Mutations in a nanobody against a Rhodobacterales globin domain-containing protein

Target sequence: MTPDEIKALQMNFARIYPVKHSVAKSFYDKLFELAPGVRALFPDDMREQREKLADTLAFIVKNLDQPDKMELAVSSMARRHAGYGALPSHLPVVGEALIFALEDQSAGQMTPLEHDAWLKAYGRISDMMVDQLPKEG

Starting nanobody, numbered sequentially: QVQLAETGGGLVQPGGARTLSCAASESISNILFMGWYRQAPGKPRELVAEINNPGGTRYGDSLKGRFTISRDNAANTVNLQMNNLAPEDTALYYCNAFILREDDAGDYWGQGTQVTVSS

In silico complex, binder last:
């Protein structure tokens, strides 16, 4: 990612940070719309899951310029999620739900540069995760 | 930085039971994953049990369902119930926490508590 892309992503996140709980809700609502089959991996009460997602986004945004630190944390997280049923085929739909939620909560203020920066950031995270997840037959 | 304190180790007879407890210096509701690992002399550290924030659990393959992990939010502890203990369960048992927050990310470990199953 270029410095301009990192800055754009951080500027978008600064605007949505006060509503990050709403971003997390929008994400899960969209994820379960796009992929109803993954709903069974989650509890009925999503409040804690929404808080954890918001914390994860904040970590990613803060550490975009620290790839070794990000890779260590993301790989450890992915390895654990594999133990709870996460699969590589889930990653594209998670990305789609994430981009939707960020746009949904940006009040029409997300620029094309900000949008593309989030896609690149998610692509990097997805690449780090795929090696820790089980193969699908 | 979270600090973890294990209790409940000691000497136990074969076939016995024991509960390990891990107290955390911050609310366990703010921790993504907590769990127990063990290391016997000359062996690598291995997963015993893990509990995630929603309450999902996973176990090491070698344990064959004899061990149960649970969370006690009121006591702020994560507990490991070990049943039908055998000499091969002799190890140093470590509490682990995995945190991923804006300012705090990584694995944290306790000092370990020794469980010795007499032959």
């Amino acid at each position: 990612m270029t410095p301009d892309e990192i800055k754009a992503l951080q500027m978008n996140f600064a605007r949505i940070y006060p509503v990050k709980h709403s971003v997390a809700k929008s994400f899960y609502d969209k994820l379960f719309e796009l992929a109803p089959g993954v709903r069974a991996l989650f509890p009925d009460d999503m409040r804690e899951q929404r808080e954890k997602l918001a914390d994860t986004l904040a970590f990613i945004v803060k550490n975009l310029d620290q790839p070794d630190k990000m890779e260590l944390a993301v790989s450890s997280m992915a390895r654990r999620h594999a133990g709870y049923g996460a699969l590589p085929s889930h990653l594209p739909v998670v990305g789609e739900a994430l981009i939707f939620a960020l746009e949904d909560q940006s009040a029409g203020q997300m620029t094309p540069l900000e949008h593309d920066a989030w896609l690149k950031a998610y692509g990097r995270i997805s690449d780090m995760m795929v090696d820790q997840l089980p193969k699908e037959g | 930085q979270v600090q973890l304190a294990e209790t409940g180790g000691g000497l136990v007879q074969p076939g016995g039971a024991r509960t390990l407890s891990c107290a955390a210096s911050e609310s366990i509701s703010n921790i993504l994953f907590m769990g127990w690992y063990r290391q016997a002399p000359g062996k690598p550290r291995e997963l015993v049990a893990e509990i995630n924030n929603p309450g999902g659990t996973r176990y090491g393959d070698s344990l064959k369902g004899r061990f149960t992990i649970s969370r006690d939010n009121a006591a702020n502890t994560v507990n490991l119930q070990m049943n039908n203990l055998a000499p091969e369960d002799t190890a140093l048992y470590y509490c682990n926490a995995f945190i991923l927050r804006e300012d705090d990310a990584g694995d944290y470990w306790g000092q370990g508590t020794q469980v010795t199953v007499s032959s």

All structures and outcomes here were computed, not measured.

Trial 1 tested R58S+D103S. The binder's Arg58 (CDR2) lay against target Gly83 and Tyr84, near the like-charged Arg80, and its Asp103 (CDR3) formed a salt bridge with target Lys62. Introducing the pair sharply lowered predicted affinity relative to the starting design, which remained the incumbent. No reliable binding arrangement emerged. Lost packing and charge pairing may have outweighed any relief of repulsion.

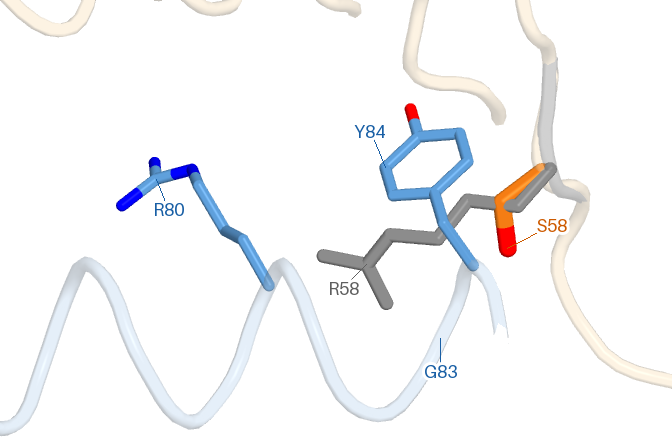
R58S on the earlier pose near target Arg80, Gly83 and Tyr84, with the old side chain gray, the new orange and target residues blue. Each close-up shows one of several predicted models, with close polar atoms joined by dashes; the text follows the consensus of the predictions, so the two can differ.

Trial 2 tested L100I in CDR3, where leucine rested on target Thr56 and Phe59. The variant was predicted to bind far less avidly than the incumbent and was dropped. Its placement was uncertain. Isoleucine branches closer to the backbone, which may have fitted poorly in the loop as it then stood.

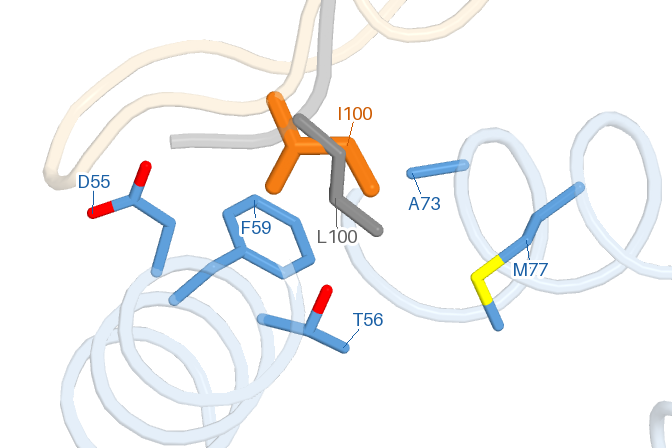
L100I on the earlier pose near target Thr56, Phe59 and Met77.

Trial 3 tested F33I+R101S. The binder's Phe33 (CDR1) sat against target Arg80, His81 and Tyr84, while its Arg101 grazed Asp55 and Phe59. Predicted affinity was flagged as far down, and the incumbent stayed. The complex could not be modelled reliably. Isoleucine lacks the flat ring that suits arginine and aromatic neighbors, though either mutation could have been responsible.

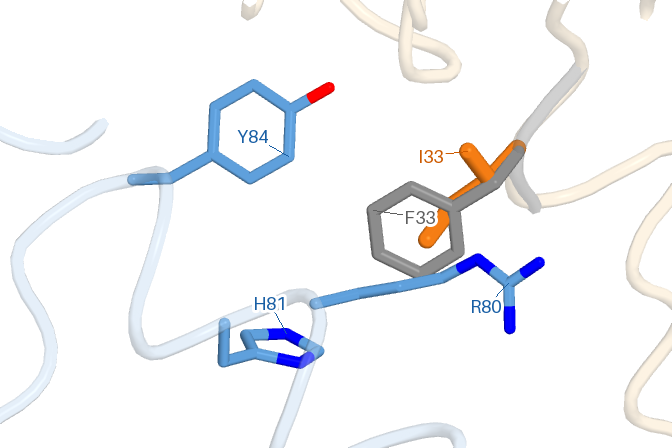
F33I on the earlier pose near target Arg80, His81 and Tyr84.

Trial 4 tested N30L+F33I, replacing the same ring along with Asn30, which brushed target Lys52. Our calculations indicated that the pair strongly disfavored complex formation, so it was discarded. The pose was again unresolved. Sharing F33I with the previous trial pointed toward the ring's importance without isolating it.

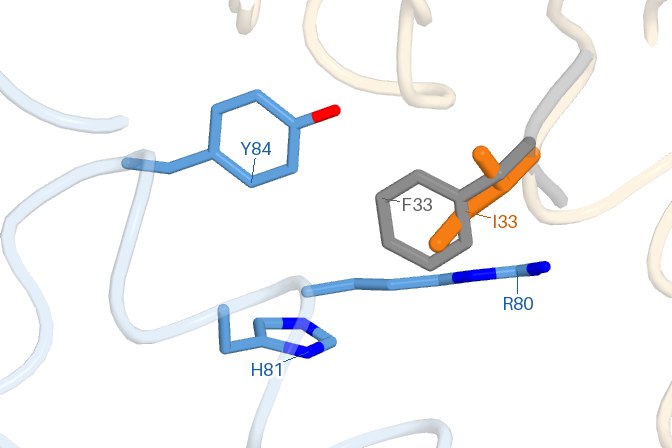
F33I near target Arg80, His81 and Tyr84.

Trial 5 tested R58D+E102D. Besides reversing the charge beside target Arg80, this shortened the binder's Glu102, which hydrogen-bonded to target Tyr17 and touched Ala58. The predicted consequence was much worse binding, and neither mutation was kept. No dependable pose resulted. Aspartate may have been too short to preserve either residue's contacts.

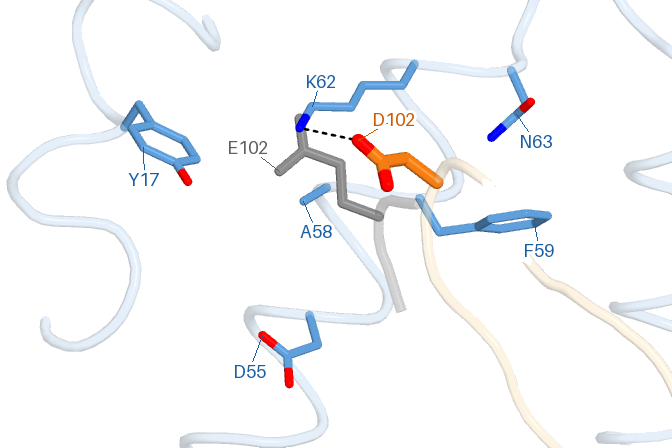
E102D near target Tyr17, Ala58 and Lys62.

Trial 6 tested L32G+N52D. The binder's Leu32 leaned on target Lys52, and its Asn52 on target Tyr84. Introducing these mutations greatly lowered predicted affinity, leaving the incumbent in place. The variant had no well-defined position. Glycine might have loosened CDR1, or a new charge beside the binder's Glu50 might have been costly.

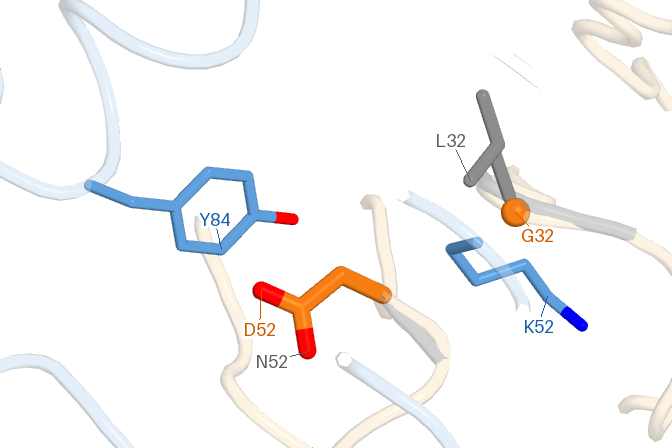
L32G+N52D on the earlier pose near target Lys52 and Tyr84.

Trial 7 tested L32Q+E50D+E102I. Binder Leu32 touched target Lys52, Glu50 formed a salt bridge with target Arg80 and a hydrogen bond with Tyr84, and Glu102 bonded to target Tyr17. The variant was expected to bind less avidly than the incumbent and was set aside. Its interface was uncertain. Shortening one glutamate and making the other nonpolar plausibly disrupted their bonds.

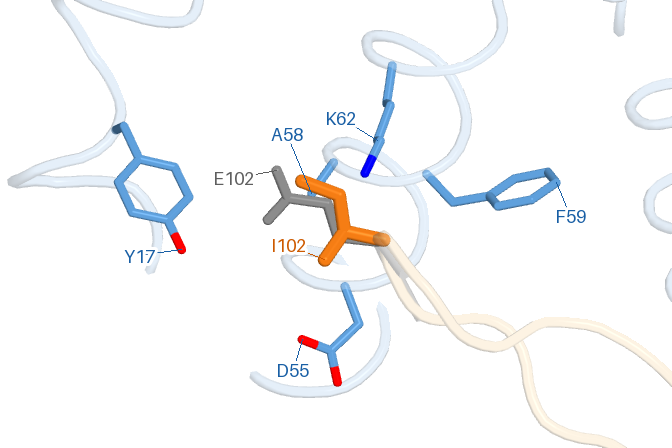
E102I near target Tyr17, Ala58 and Lys62.

Trial 8 tested L32N alone, replacing the leucine against target Lys52. Predicted affinity was flagged as up, and the variant became the incumbent. Asn32 only skimmed Lys52, but the binder's Asn30 gained a backbone-mediated hydrogen bond to that lysine. Binder Leu100 also reached target Met77, while Phe98 left target Ala73. A small polar residue may have let the loops settle more favorably.

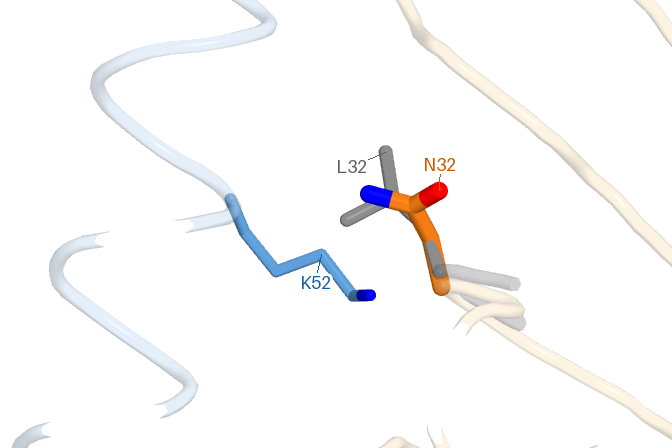
L32N near target Lys52.

Trial 9 tested N30S+G56R. The binder's Asn30 held that bond to target Lys52, and its Gly56 (CDR2) had minimal contact with target Tyr84. Our calculations indicated that the pair favored complex formation, and both were carried forward. Ser30 kept the bond. Arg56 lay against Tyr84 and hydrogen-bonded to the target backbone at Leu41 and Tyr84, although binder Asn53 lost its packing with target Glu48. The added reach at position 56 was a plausible, unisolated cause.

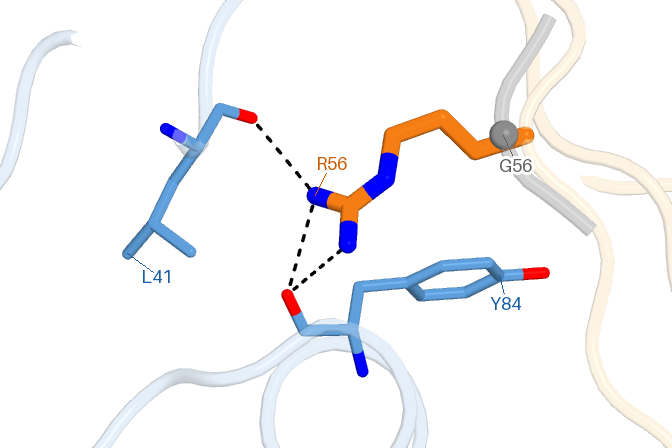
G56R near target Leu41 and Tyr84.

Trial 10 tested F33R+P54I+D107F. Binder Phe33 contacted target Arg80, His81 and Tyr84, Pro54 rested on target Pro43, and Asp107 bonded to target Ser76 and paired with Arg80. Binding was predicted to worsen greatly, so the incumbent stood. No trustworthy pose was found. Adding a positive charge beside Arg80 while removing a negative one was probably unfavorable.

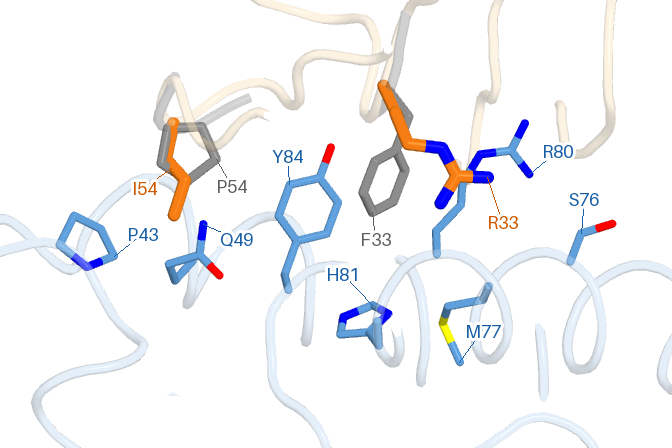
F33R+P54I on the earlier pose near target Pro43, Arg80, His81 and Tyr84.

Trial 11 tested N53F+R56G. The binder's Asn53 lightly touched target Glu48 and Lys52, and its Arg56 engaged target Leu41 and Tyr84. Introducing the pair left predicted affinity about level, and the incumbent was retained. Phe53 spread across target Glu48, Gln49 and Lys52, while Gly56 gave up the hydrogen bonds. New packing may have offset that loss.

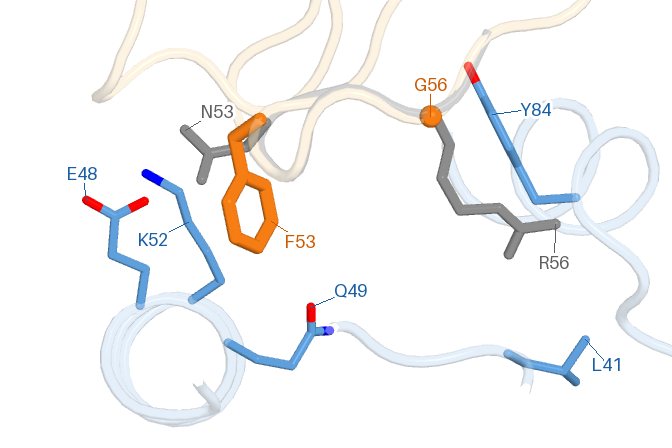
N53F+R56G near target Leu41, Glu48, Gln49, Lys52 and Tyr84.

Trial 12 tested E50W, replacing the glutamate that bonded to target Arg80 and Tyr84. The variant was predicted to bind far less avidly than the incumbent and was rejected. It could not be placed with confidence. Tryptophan removed the salt-bridging charge and probably crowded the site.

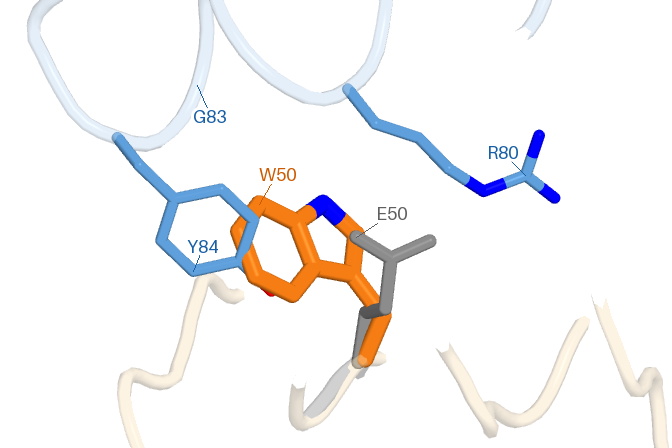
E50W on the earlier pose near target Arg80, Gly83 and Tyr84.

Trial 13 tested I99N+L100I+R101T in CDR3. Ile99 had no consistent target contact, Leu100 rested on target Thr56 and Phe59, and Arg101 grazed target Asp55 and Phe59. The predicted affinity flag was up, making this the incumbent. Asn99 hydrogen-bonded to target Lys52, as did Ile100 through the backbone and Asn32 from CDR1. Ile100 nestled against target Thr56, Phe59 and Met77, while Thr101 stayed peripheral. Binder Glu50 engaged target Tyr84 more fully and Arg58 no longer sat near target Arg80, though Arg56 lost its bond to target Leu41. Since L100I alone had fared badly, its fit apparently depended on the accompanying or earlier mutations.

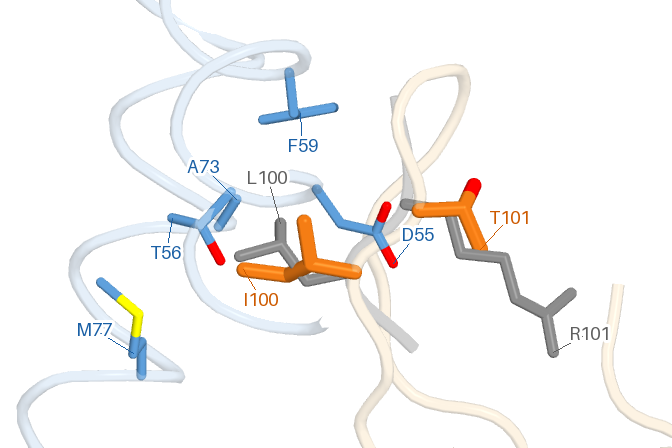
L100I+R101T near target Asp55, Thr56, Phe59 and Met77.

Trial 14 tested S29N+R56N. The binder's Ser29 brushed target Glu48, and its Arg56 lay against target Leu41 and Tyr84, bonding to the latter's backbone. Our calculations indicated that the pair favored complex formation, and it became the incumbent. Asn29 sat more fully against Glu48. Asn56 kept the packing and bonded to Leu41's backbone instead. Binder Asn53 gained a backbone-mediated bond to target Gln49, while Glu50 lost one to Tyr84. A compact amide seemed sufficient at position 56, though the contributions were not separated.

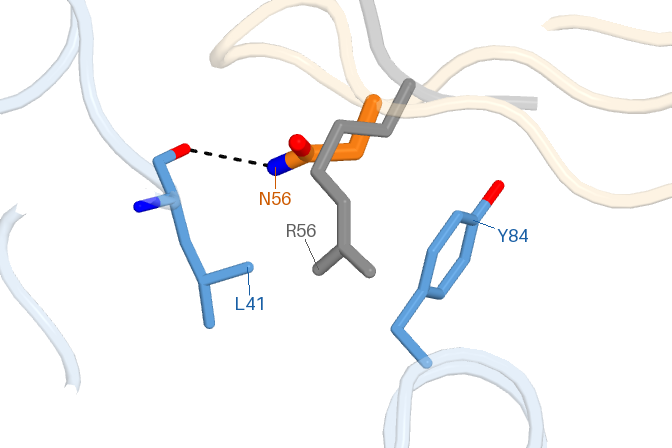
R56N near target Leu41 and Tyr84.

Trial 15 tested E50L+I100V+D103W. Binder Glu50 bonded to target Arg80 and Tyr84, Ile100 engaged target Lys52, Thr56, Phe59 and Met77, and Asp103 paired with target Lys62. The computed consequence was much weaker binding, and the variant was dropped. Its pose was indeterminate. Removing both acidic partners and trimming a hydrophobic contact could each have contributed.

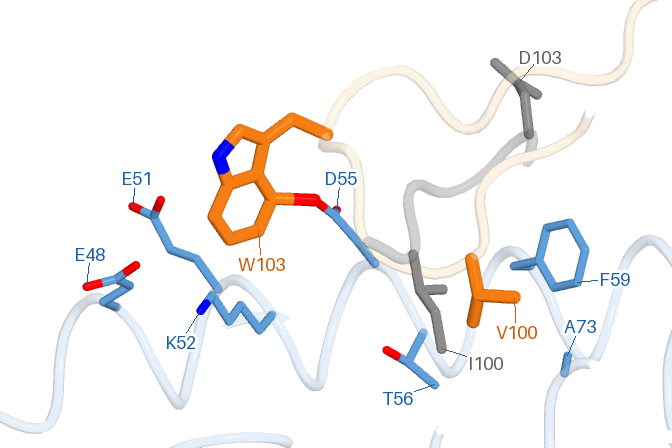
I100V+D103W shown with target Lys52, Asp55, Thr56 and Phe59.

The best design came from trial 14 and carried S29N+N30S+L32N+G56N+I99N+L100I+R101T. It had a confidently modelled interface and was predicted to bind far better than the starting nanobody.

Final sequence: QVQLAETGGGLVQPGGARTLSCAASESINSINFMGWYRQAPGKPRELVAEINNPGNTRYGDSLKGRFTISRDNAANTVNLQMNNLAPEDTALYYCNAFNITEDDAGDYWGQGTQVTVSS

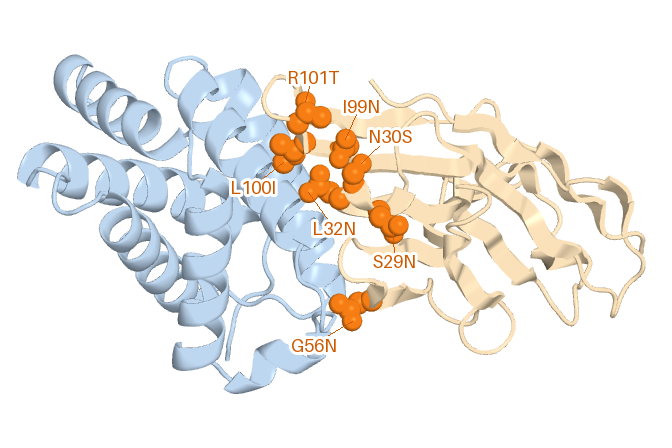
The final complex, with the target pale blue, the binder pale orange and side chains differing from the start as orange spheres.

For this target, the predictions favored acidic partners for its basic residues: binder Glu50 and Asp107 for Arg80, Glu102 for Lys20 and Lys62, and Asp103 for Lys62. They favored small polar residues at binder positions 30, 32 and 99, with side-chain or backbone hydrogen bonds to target Lys52. Asparagines at binder positions 29, 53 and 56 suited target Glu48, Gln49 and Leu41, respectively.

The preferred packing kept binder Phe33 and Phe98 around target Arg80, binder Arg58 against target Tyr84, and an aliphatic residue at binder position 100 against target Thr56, Phe59 and Met77, with isoleucine favored only in the altered background. The predictions argued against replacing Glu50 and, less directly because those mutations came in combinations, against losing the Phe33 ring, shortening Arg58 or Glu102, or removing the binder's other salt-bridging acids.